User: I'm studying a nanobody against a YdhG-like domain-containing protein from Pseudomonadota. Both sequences follow, numbered sequentially along each chain.
Target: MMKPPAASIDDYLSKLPLEQRTALETLRGQIRAVVPQAEETISYGLPTFKLNGNLVHFGAAAKHCAFYPGAVMDHFADRLAGFETAKGTIRFQPAAPLPPDLIHDIVAFRVVQNLEIAAERAARKAR
Starting binder: EVQLVESGGGLVQAGGSLRLSCVASGIDISKELIAWYRQPPGNERDWVATIYKDAAQYADSVKGRFTVSRDNAKNTLYLQMNSLEPEDTATYYCWDLFKPIWGQGTLVTVSS

Predicted starting complex, target first:
């Protein structure tokens, strides 16, 4: 039967077939390069980067890898037109990783979103 | 070519103050998200502070002692460091998220 969520991103990735593990380690490194200060953890059973809250998630499914960037899909619609997407998800094959420029821009966009939300929360608490 | 150049590091006694500068070229610093990081000797780089537009955030270890600010006319970011402690000894870097790019760093040594 299904087992409890992985304890860490390392634990999660260690259980994957080599192709998926390699592709997701690459994605992990690309995200880390954008946000070296972000915490790496497991949330919703998925590899997660946190910075002012959950930033992005990623993971493996049976037949693809997935990047879960949050509320960015409308903003990046033109750049995502050539990629397989579902609700809140960008899918990719291990052999066809997402372009580094796209990852950078999406993660940077998410950083700004979380920072603005955190700043608004701080302002509300001060009143 | 985009460059970030830090300066203002040096030796200071515990309890003292120091102001670091990060001078930008090839970009308009007022439109960027810039962060200060520091690398203590023999350790990993640690996040210190971030500034983007009117929003600033600080690591818990420096909150209340350090302040980020900008002078847009000089295309320069500042890190004002007060009440310095020996644990603040590190090479300090500025970093532009949107490029991305690191500066080359400036060394701060806080003596006890």
């Amino acid at each position: 039967m299904m087992k409890p969520p992985a304890a860490s991103i390392d634990d999660y990735l260690s259980k994957l077939p080599l192709e998926q593990r390699t592709a997701l380690e690459t994605l992990r490194g690309q995200i880390r390069a954008v946000v070296p200060q972000a915490e790496e953890t497991i949330s919703y059973g998925l590899p997660t980067f946190k910075l002012n809250g959950n930033l992005v998630h990623f993971g493996a499914a049976a037949k693809h890898c997935a990047f879960y960037p949050g509320a960015v899909m409308d903003h990046f619609a033109d750049r995502l037109a050539g990629f397989e997407t579902a609700k809140g998800t960008i899918r990719f094959q291990p052999a066809a990783p997402l372009p580094p420029d796209l990852i950078h821009d999406i993660v940077a966009f998410r950083v700004v979103q979380n920072l603005e939300i955190a700043a608004e929360r701080a302002a509300r608490k001060a009143r | 070519e985009v460059q970030l150049v830090e300066s203002g590091g040096g030796l200071v006694q515990a309890g003292g103050s120091l102001r670091l500068s990060c001078v930008a070229s090839g970009i308009d610093i007022s439109k960027e998200l810039i962060a200060w990081y520091r690398q203590p000797p023999g350790n990993e780089r640690d996040w210190v502070a971030t500034i983007y537009k009117d929003a600033a955030q600080y690591a818990d270890s420096v909150k209340g002692r350090f302040t980020v600010s900008r002078d847009n006319a000089k295309n320069t970011l500042y890190l004002q460091m007060n009440s310095l402690e020996p644990e603040d000894t590190a090479t300090y870097y500025c970093w532009d998220l949107f490029k991305p790019i690191w500066g080359q760093g400036t060394l701060v040594t806080v003596s006890s």
How does the starting design sit on the target?

Advisor: It covers a mostly greasy patch of helical residues, the target's Ala33, Val34, Ala108, Val111, Val112 and Leu115, with His104 at one side and Pro36, Gln37 and Asn52 in nearby loops. The binder's third variable loop, CDR3, supplies Trp95 against Val34, Leu97 against Val34, Ala108 and Val111, Phe98 against Val112, and Pro100 against His104. Leu97 also hydrogen-bonds to His104 through its backbone. From CDR2, Tyr52 covers Val112 and Leu115, Ala55 touches Leu115, and Gln57 rests on Leu115 while hydrogen-bonding to Asn52. Framework residues Tyr37 and Trp47 both meet Gln37. All of this, structures and effects alike, is what a structure prediction model expects, and real binding may differ.

User: Take P100F first. Pro100 in the binder's CDR3 rests on the target's His104. How does the mutation alter the way the binder recognises the target?

Advisor: Recognition is predicted to worsen greatly. The model finds no placement it can trust for this design, so new contacts can't be read. Phe is much bulkier than Pro, and may not fit beside His104. The starting design remains the working design.

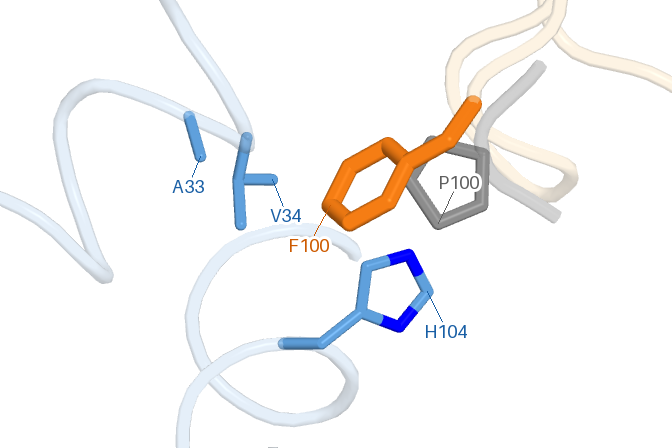
Close-up of P100F, with the old side chain in gray, the new one in orange, and the target's Ala33, Val34 and His104 in blue. These views use one predicted model apiece and draw its polar contacts as dashes; the text counts only contacts that most of the models share.

User: Ala55 in CDR2 sits against the target's Leu115. Does A55S raise, lower or preserve binding?

Advisor: It is predicted to lower it. Ser55 loses the contact with Leu115 and only grazes the target's Ala119. A polar hydroxyl is probably a poor partner for a greasy leucine. The working design keeps Ala55.

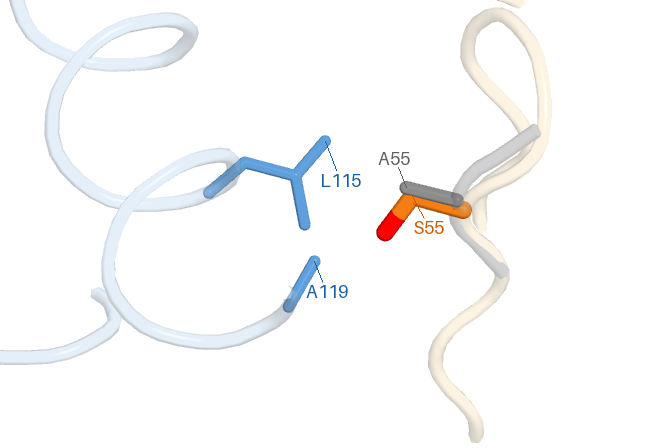
Close-up of A55S beside the target's Leu115 and Ala119.

User: For my report I need a short answer: what is the expected effect of D54S on binding? Asp54 is also in CDR2, but has no steady contact with the target.

Advisor: It is expected to enhance binding. Ser54 makes no steady contact either, so the contacts don't explain the gain. The mutation removes a negative charge, but whether that is the cause remains open. D54S is carried forward in the working design.

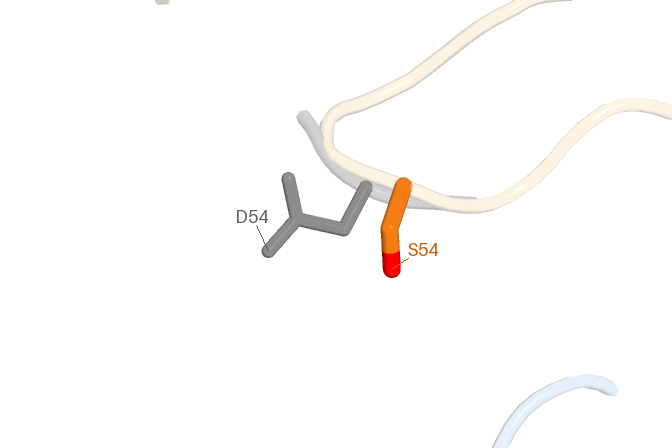
Close-up of D54S, with no target residue near enough to be drawn.

User: Back to Pro100 and its contact with the target's His104. How does P100G alter recognition?

Advisor: Recognition is predicted to worsen greatly. Gly100 merely brushes His104. With no side chain, glycine has little to offer there, which probably contributes to the loss. Pro100 stays.

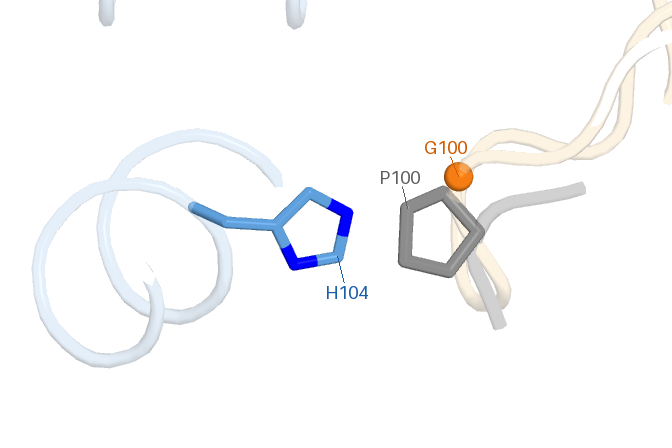
Close-up of P100G beside the target's His104.

User: Indicate whether A55F raises, lowers or preserves binding. Ala55 still rests on the target's Leu115.

Advisor: It is predicted to preserve it, more or less. Phe55 keeps Leu115 and adds the target's Ala118 and Ala119. The wider contact brings no predicted gain, and the contacts don't show why. The working design is unchanged, with Ala55 in place.

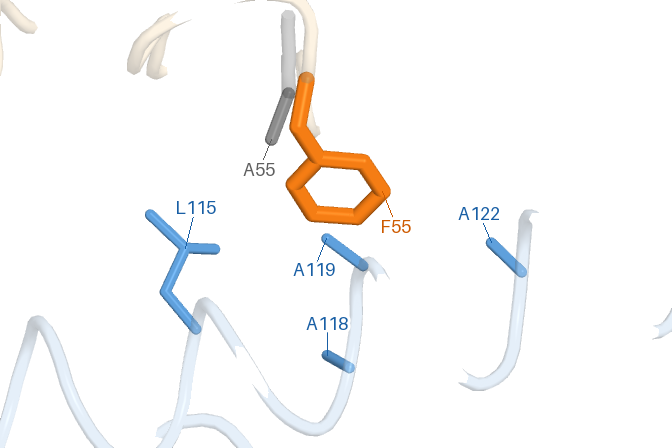
Close-up of A55F among the target's Leu115, Ala118, Ala119 and Ala122.

User: Tyr52 in CDR2 covers the target's Val112 and Leu115. What is the expected effect of Y52E?

Advisor: It is expected to diminish binding severely. The model no longer settles on a reliable pose. The likely reason is that Glu puts a negative charge where an aromatic ring had faced two greasy side chains. Tyr52 is retained.

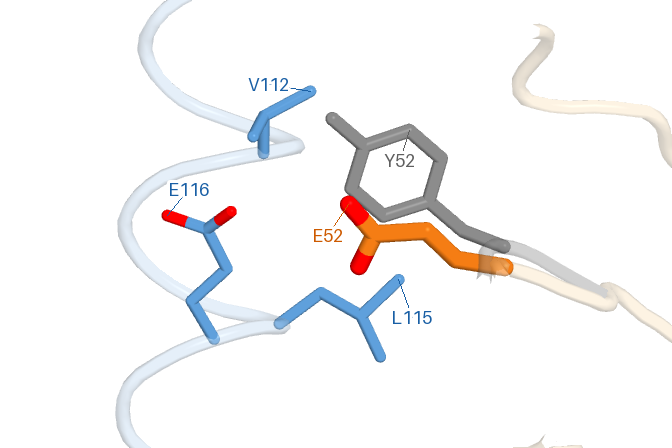
The Y52E variant laid onto the earlier design's pose, near the target's Val112, Leu115 and Glu116.

User: Gln57, at the far end of CDR2, hydrogen-bonds to the target's Asn52 and rests on Leu115. How does Q57E alter recognition?

Advisor: Recognition is predicted to worsen greatly, again without a dependable pose. Glu is close to Gln in size, so the added negative charge is the likelier problem. The working design keeps Gln57.

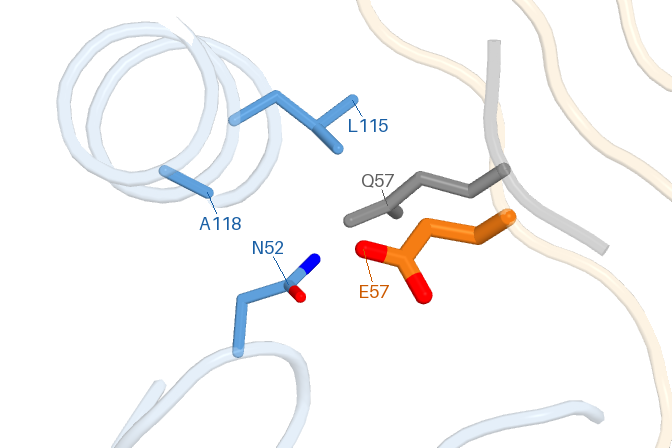
Close-up of Q57E near the target's Asn52, Leu115 and Ala118.

User: Now two mutations together: I34M in CDR1 and A56L in CDR2. Neither Ile34 nor Ala56 has a steady contact with the target. Is binding raised, lowered or preserved?

Advisor: It is predicted to be raised. Met34 and Leu56 make no steady contact either, so the contacts don't account for the gain. An indirect effect on the loops is possible, but the credit can't be divided between the two. Both join D54S in the working design.

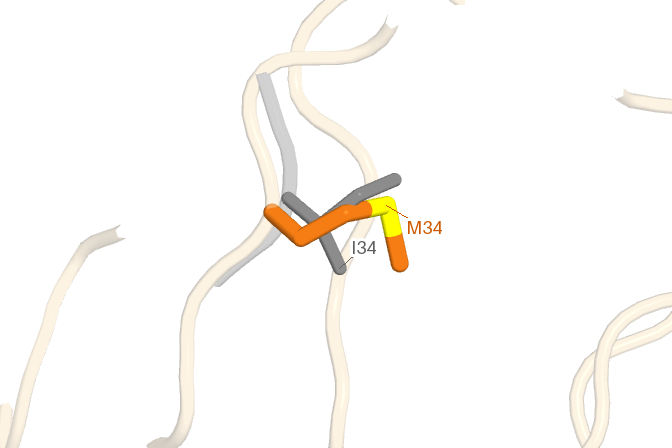
Close-up of I34M, with no target residue near enough to be drawn.

User: Next, S30R with F98I. Ser30 in CDR1 has no steady contact, while Phe98 in CDR3 sits on the target's Val112. What is the expected effect on binding?

Advisor: The pair is expected to diminish binding severely, and the model offers no trustworthy pose. Ile98 gives up an aromatic ring and Arg30 adds a positive charge. Either could be at fault. Neither is carried forward.

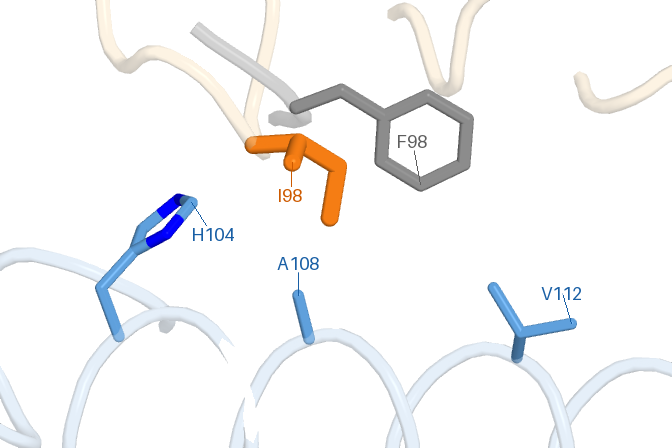
The F98I variant laid onto the earlier design's pose, near the target's His104, Ala108 and Val112.

User: What about L33F with L97I? Leu33 in CDR1 lightly touches the target's Val111, Val112 and Leu115. Leu97 in CDR3 rests on Val34, Ala108 and Val111, and its backbone hydrogen-bonds to His104. How is recognition altered?

Advisor: It is predicted to worsen greatly, and the binder takes up a different pose. Phe33 now sits against the target's Ala108, Phe109 and Val112. Ile97 has moved to Phe76 and Asp105, with a backbone hydrogen bond to Arg79. The pair together appears to disfavor the original docking, but neither mutation can be singled out. Both leucines stay.

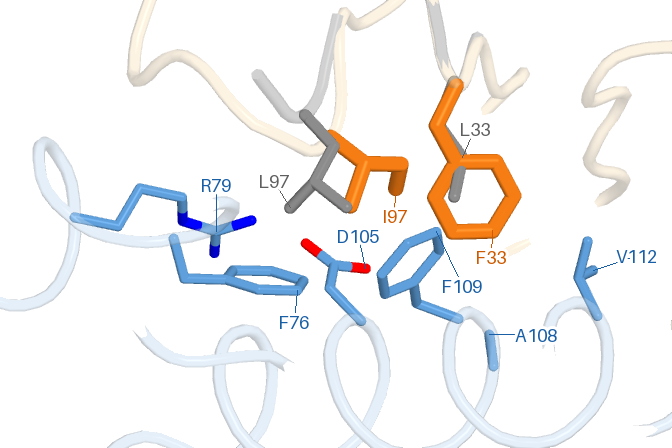
L97I and L33F, with the old binder laid onto the new pose, around the target's Phe76, Arg79, Asp105, Ala108, Phe109 and Val112.

User: Position 55 again, where Ala55 touches the target's Leu115. Does A55I raise, lower or preserve binding?

Advisor: It is predicted to raise it. Ile55 holds Leu115 and also reaches the target's Glu116 and Ala119. A larger aliphatic side chain probably covers this greasy spot better than alanine does. The working design now carries D54S, I34M, A56L and A55I.

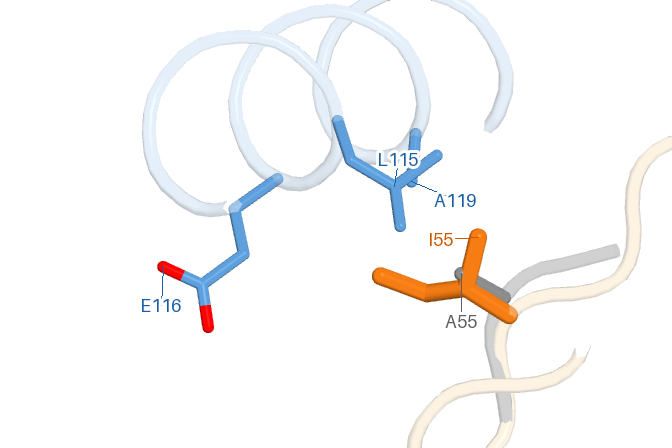
Close-up of A55I against the target's Leu115, Glu116 and Ala119.

User: In this working design, Leu97 rests on the target's Ala108 and Val111 and keeps its backbone hydrogen bond to His104. What is the expected effect of L97K?

Advisor: It is expected to diminish binding severely, with no pose the model can stand behind. Lysine's positive charge is likely to be unwelcome against Ala108 and Val111. Leu97 is kept.

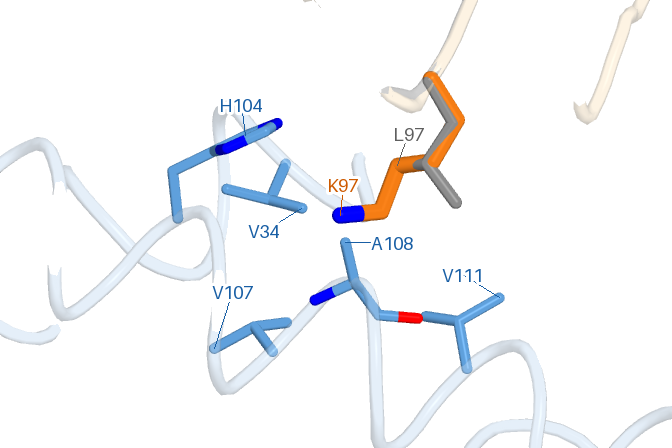
The L97K variant laid onto the earlier design's pose, near the target's Val34, His104, Val107, Ala108 and Val111.

User: Consider L33N with F98W. Leu33 grazes the target's Val111, Val112 and Leu115, and Phe98 rests on Val112. How do they alter recognition?

Advisor: Recognition is predicted to worsen greatly. Asn33 still grazes the same three residues, while Trp98 rests on the target's Ala108 instead of Val112. A polar residue at 33 and a bulkier ring at 98 are both plausible causes, and the pair doesn't separate them. The working design stands.

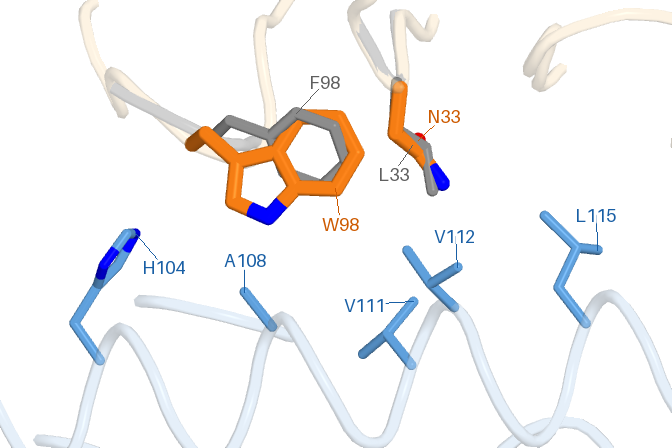
Close-up of F98W and L33N near the target's His104, Ala108, Val111, Val112 and Leu115.

User: Now F98W with P100A. Phe98 sits on the target's Val112 and Pro100 on His104. Is binding raised, lowered or preserved?

Advisor: It is predicted to be lowered. Trp98 rests on both Ala108 and Val112 and gains a backbone hydrogen bond to His104, and the binder's Leu33 now sits on Leu115. Ala100, however, only skims His104. That weaker contact may matter, but the mutations came together. Phe98 and Pro100 remain.

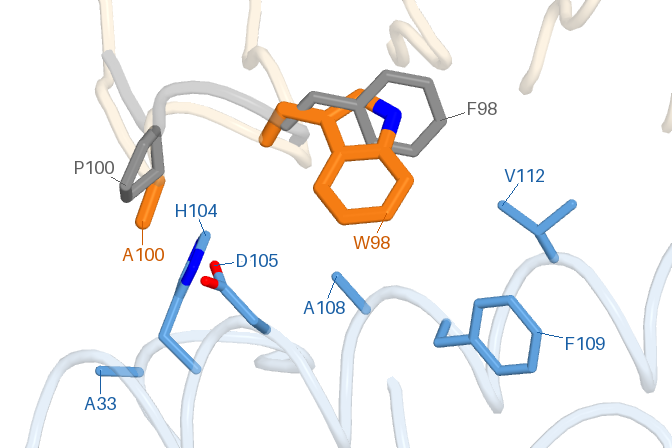
Close-up of F98W and P100A near the target's Ala33, His104, Asp105, Ala108, Phe109 and Val112.

User: Trp95, early in CDR3, rests on the target's Val34. What is the expected effect of W95T?

Advisor: It is expected to diminish binding severely, and no reliable pose emerges. Threonine is far smaller and has no aromatic ring, so it probably can't replace the surface that tryptophan offers Val34. Trp95 stays.

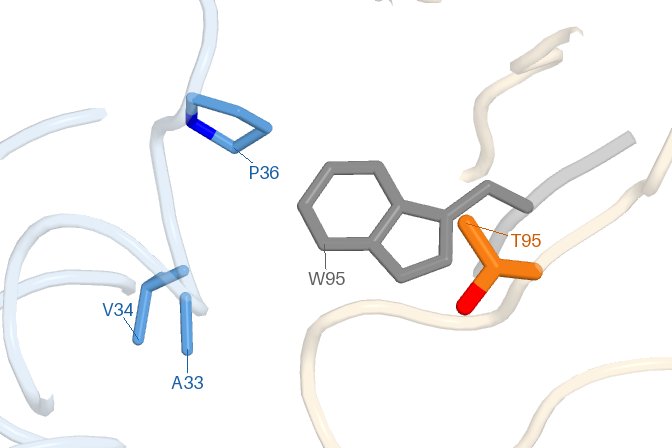
Close-up of W95T near the target's Ala33, Val34 and Pro36.

User: Leu97 once more, resting on the target's Ala108 and Val111 with its backbone bonded to His104. How does L97F alter recognition?

Advisor: Recognition is predicted to worsen greatly. The backbone hydrogen bond to His104 survives, but Phe97 loses Ala108 and Val111. Elsewhere, the binder's Leu33 gains Val111 and Tyr52 lets go of Leu115. The larger ring probably doesn't fit where leucine did. The working design keeps Leu97.

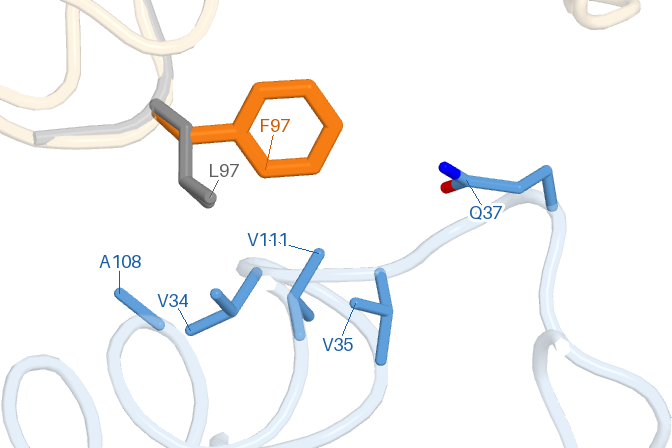
Close-up of L97F near the target's Val34, Val35, Gln37, Ala108 and Val111.

User: Phe98 rests on the target's Val112. Does F98Y raise, lower or preserve binding?

Advisor: It is predicted to lower it. Tyr98 trades Val112 for Ala108 and gains a backbone hydrogen bond to His104. The binder's Leu33 also settles on Leu115, and its Trp102 on Pro36. Despite these gains, the added hydroxyl may be a poor match for a greasy surface. Phe98 is retained.

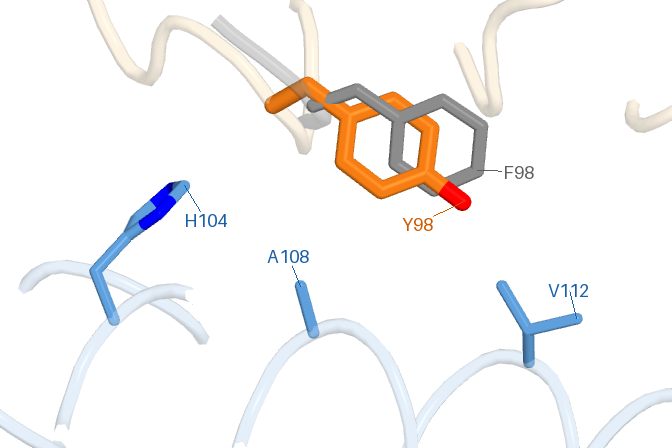
Close-up of F98Y near the target's His104, Ala108 and Val112.

User: Next, Y52R with L97Y. Tyr52 covers the target's Val112 and Leu115, while Leu97 rests on Ala108 and Val111 and hydrogen-bonds to His104 through its backbone. What is the expected effect?

Advisor: The pair is expected to diminish binding severely. Arg52 hardly meets Val112 or Leu115. Tyr97 keeps the backbone bond and Val111, but swaps Ala108 for Val35. The binder's Leu33 gains Val111, and Phe98 gains Ala108 and a backbone hydrogen bond to His104. A positive charge at 52 looks ill suited to its greasy neighbors, though the share due to each mutation is unknown. Neither is kept.

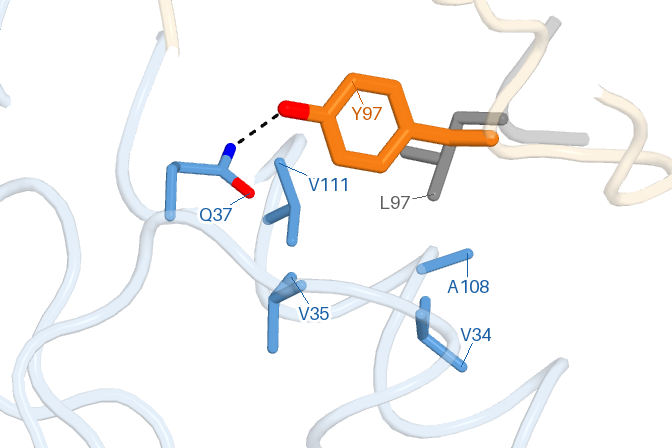
Close-up of L97Y near the target's Val34, Val35, Gln37, Ala108 and Val111.

User: And F98L with P100R? Phe98 sits on the target's Val112, and Pro100 on His104. How is recognition altered?

Advisor: It is predicted to worsen greatly. Arg100 rests on His104 and Asp101 and forms a salt bridge with Asp101, and the binder's Leu33 gains Leu115. Leu98, though, barely meets Ala108 and Val112. Losing the aromatic ring may cost more than the new salt bridge returns, but the pair can't prove it. The working design is unchanged.

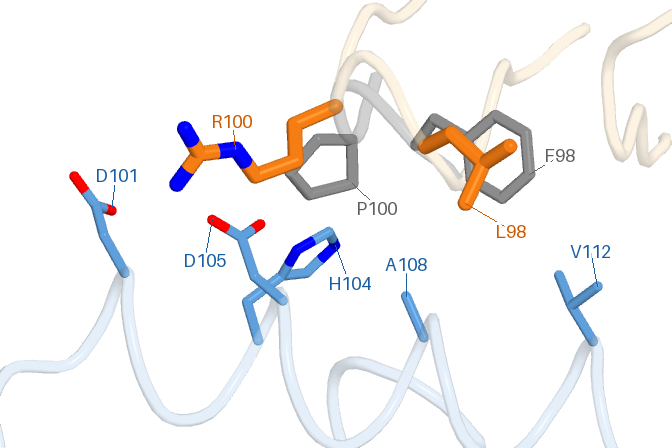
Close-up of P100R and F98L near the target's Asp101, His104, Asp105, Ala108 and Val112.

User: Which design stands best, and what does this target want from a binder?

Advisor: The best is the working design with I34M, D54S, A55I and A56L, predicted to be far better than the start.
Final binder: EVQLVESGGGLVQAGGSLRLSCVASGIDISKELMAWYRQPPGNERDWVATIYKSILQYADSVKGRFTVSRDNAKNTLYLQMNSLEPEDTATYYCWDLFKPIWGQGTLVTVSS

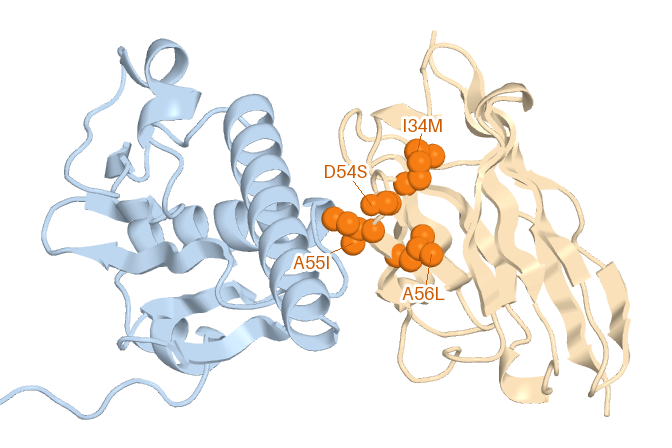
The whole final complex, with the target in pale blue, the binder in pale orange, and the side chains that differ from the start as orange spheres.

The predictions favor a binder that meets the greasy helical patch with well-fitted, uncharged side chains.

In CDR3, they favor keeping Trp95 on the target's Val34, Leu97 on Ala108 and Val111, Phe98 on Val112 and Pro100 on His104. Thr at 95, Lys or Phe at 97, and Phe or Gly at 100 are each predicted to be very costly alone, and Tyr at 98 costly. The other replacements at 97, 98 and 100 were seen only in pairs, all unfavorable, so their separate effects are uncertain.

In CDR2, Tyr52 suits Val112 and Leu115, and Glu there is strongly disfavored. Arg looks poor too, but came with a second mutation. Gln57 should stay uncharged to serve Asn52 and Leu115. At 55, a mid-sized aliphatic does best: Ile is favored over Ala, Phe merely matches Ala, and Ser falls behind. Lys53, never varied, forms a modelled salt bridge with Glu116 in the final design.

Positions away from the interface can matter as well. D54S helps without touching the target, as do I34M and A56L as a pair, for reasons the contacts don't reveal. Above all, the predictions advise against placing charge on the greasy patch, and against assuming that an extra contact or salt bridge will make up for a lost fit.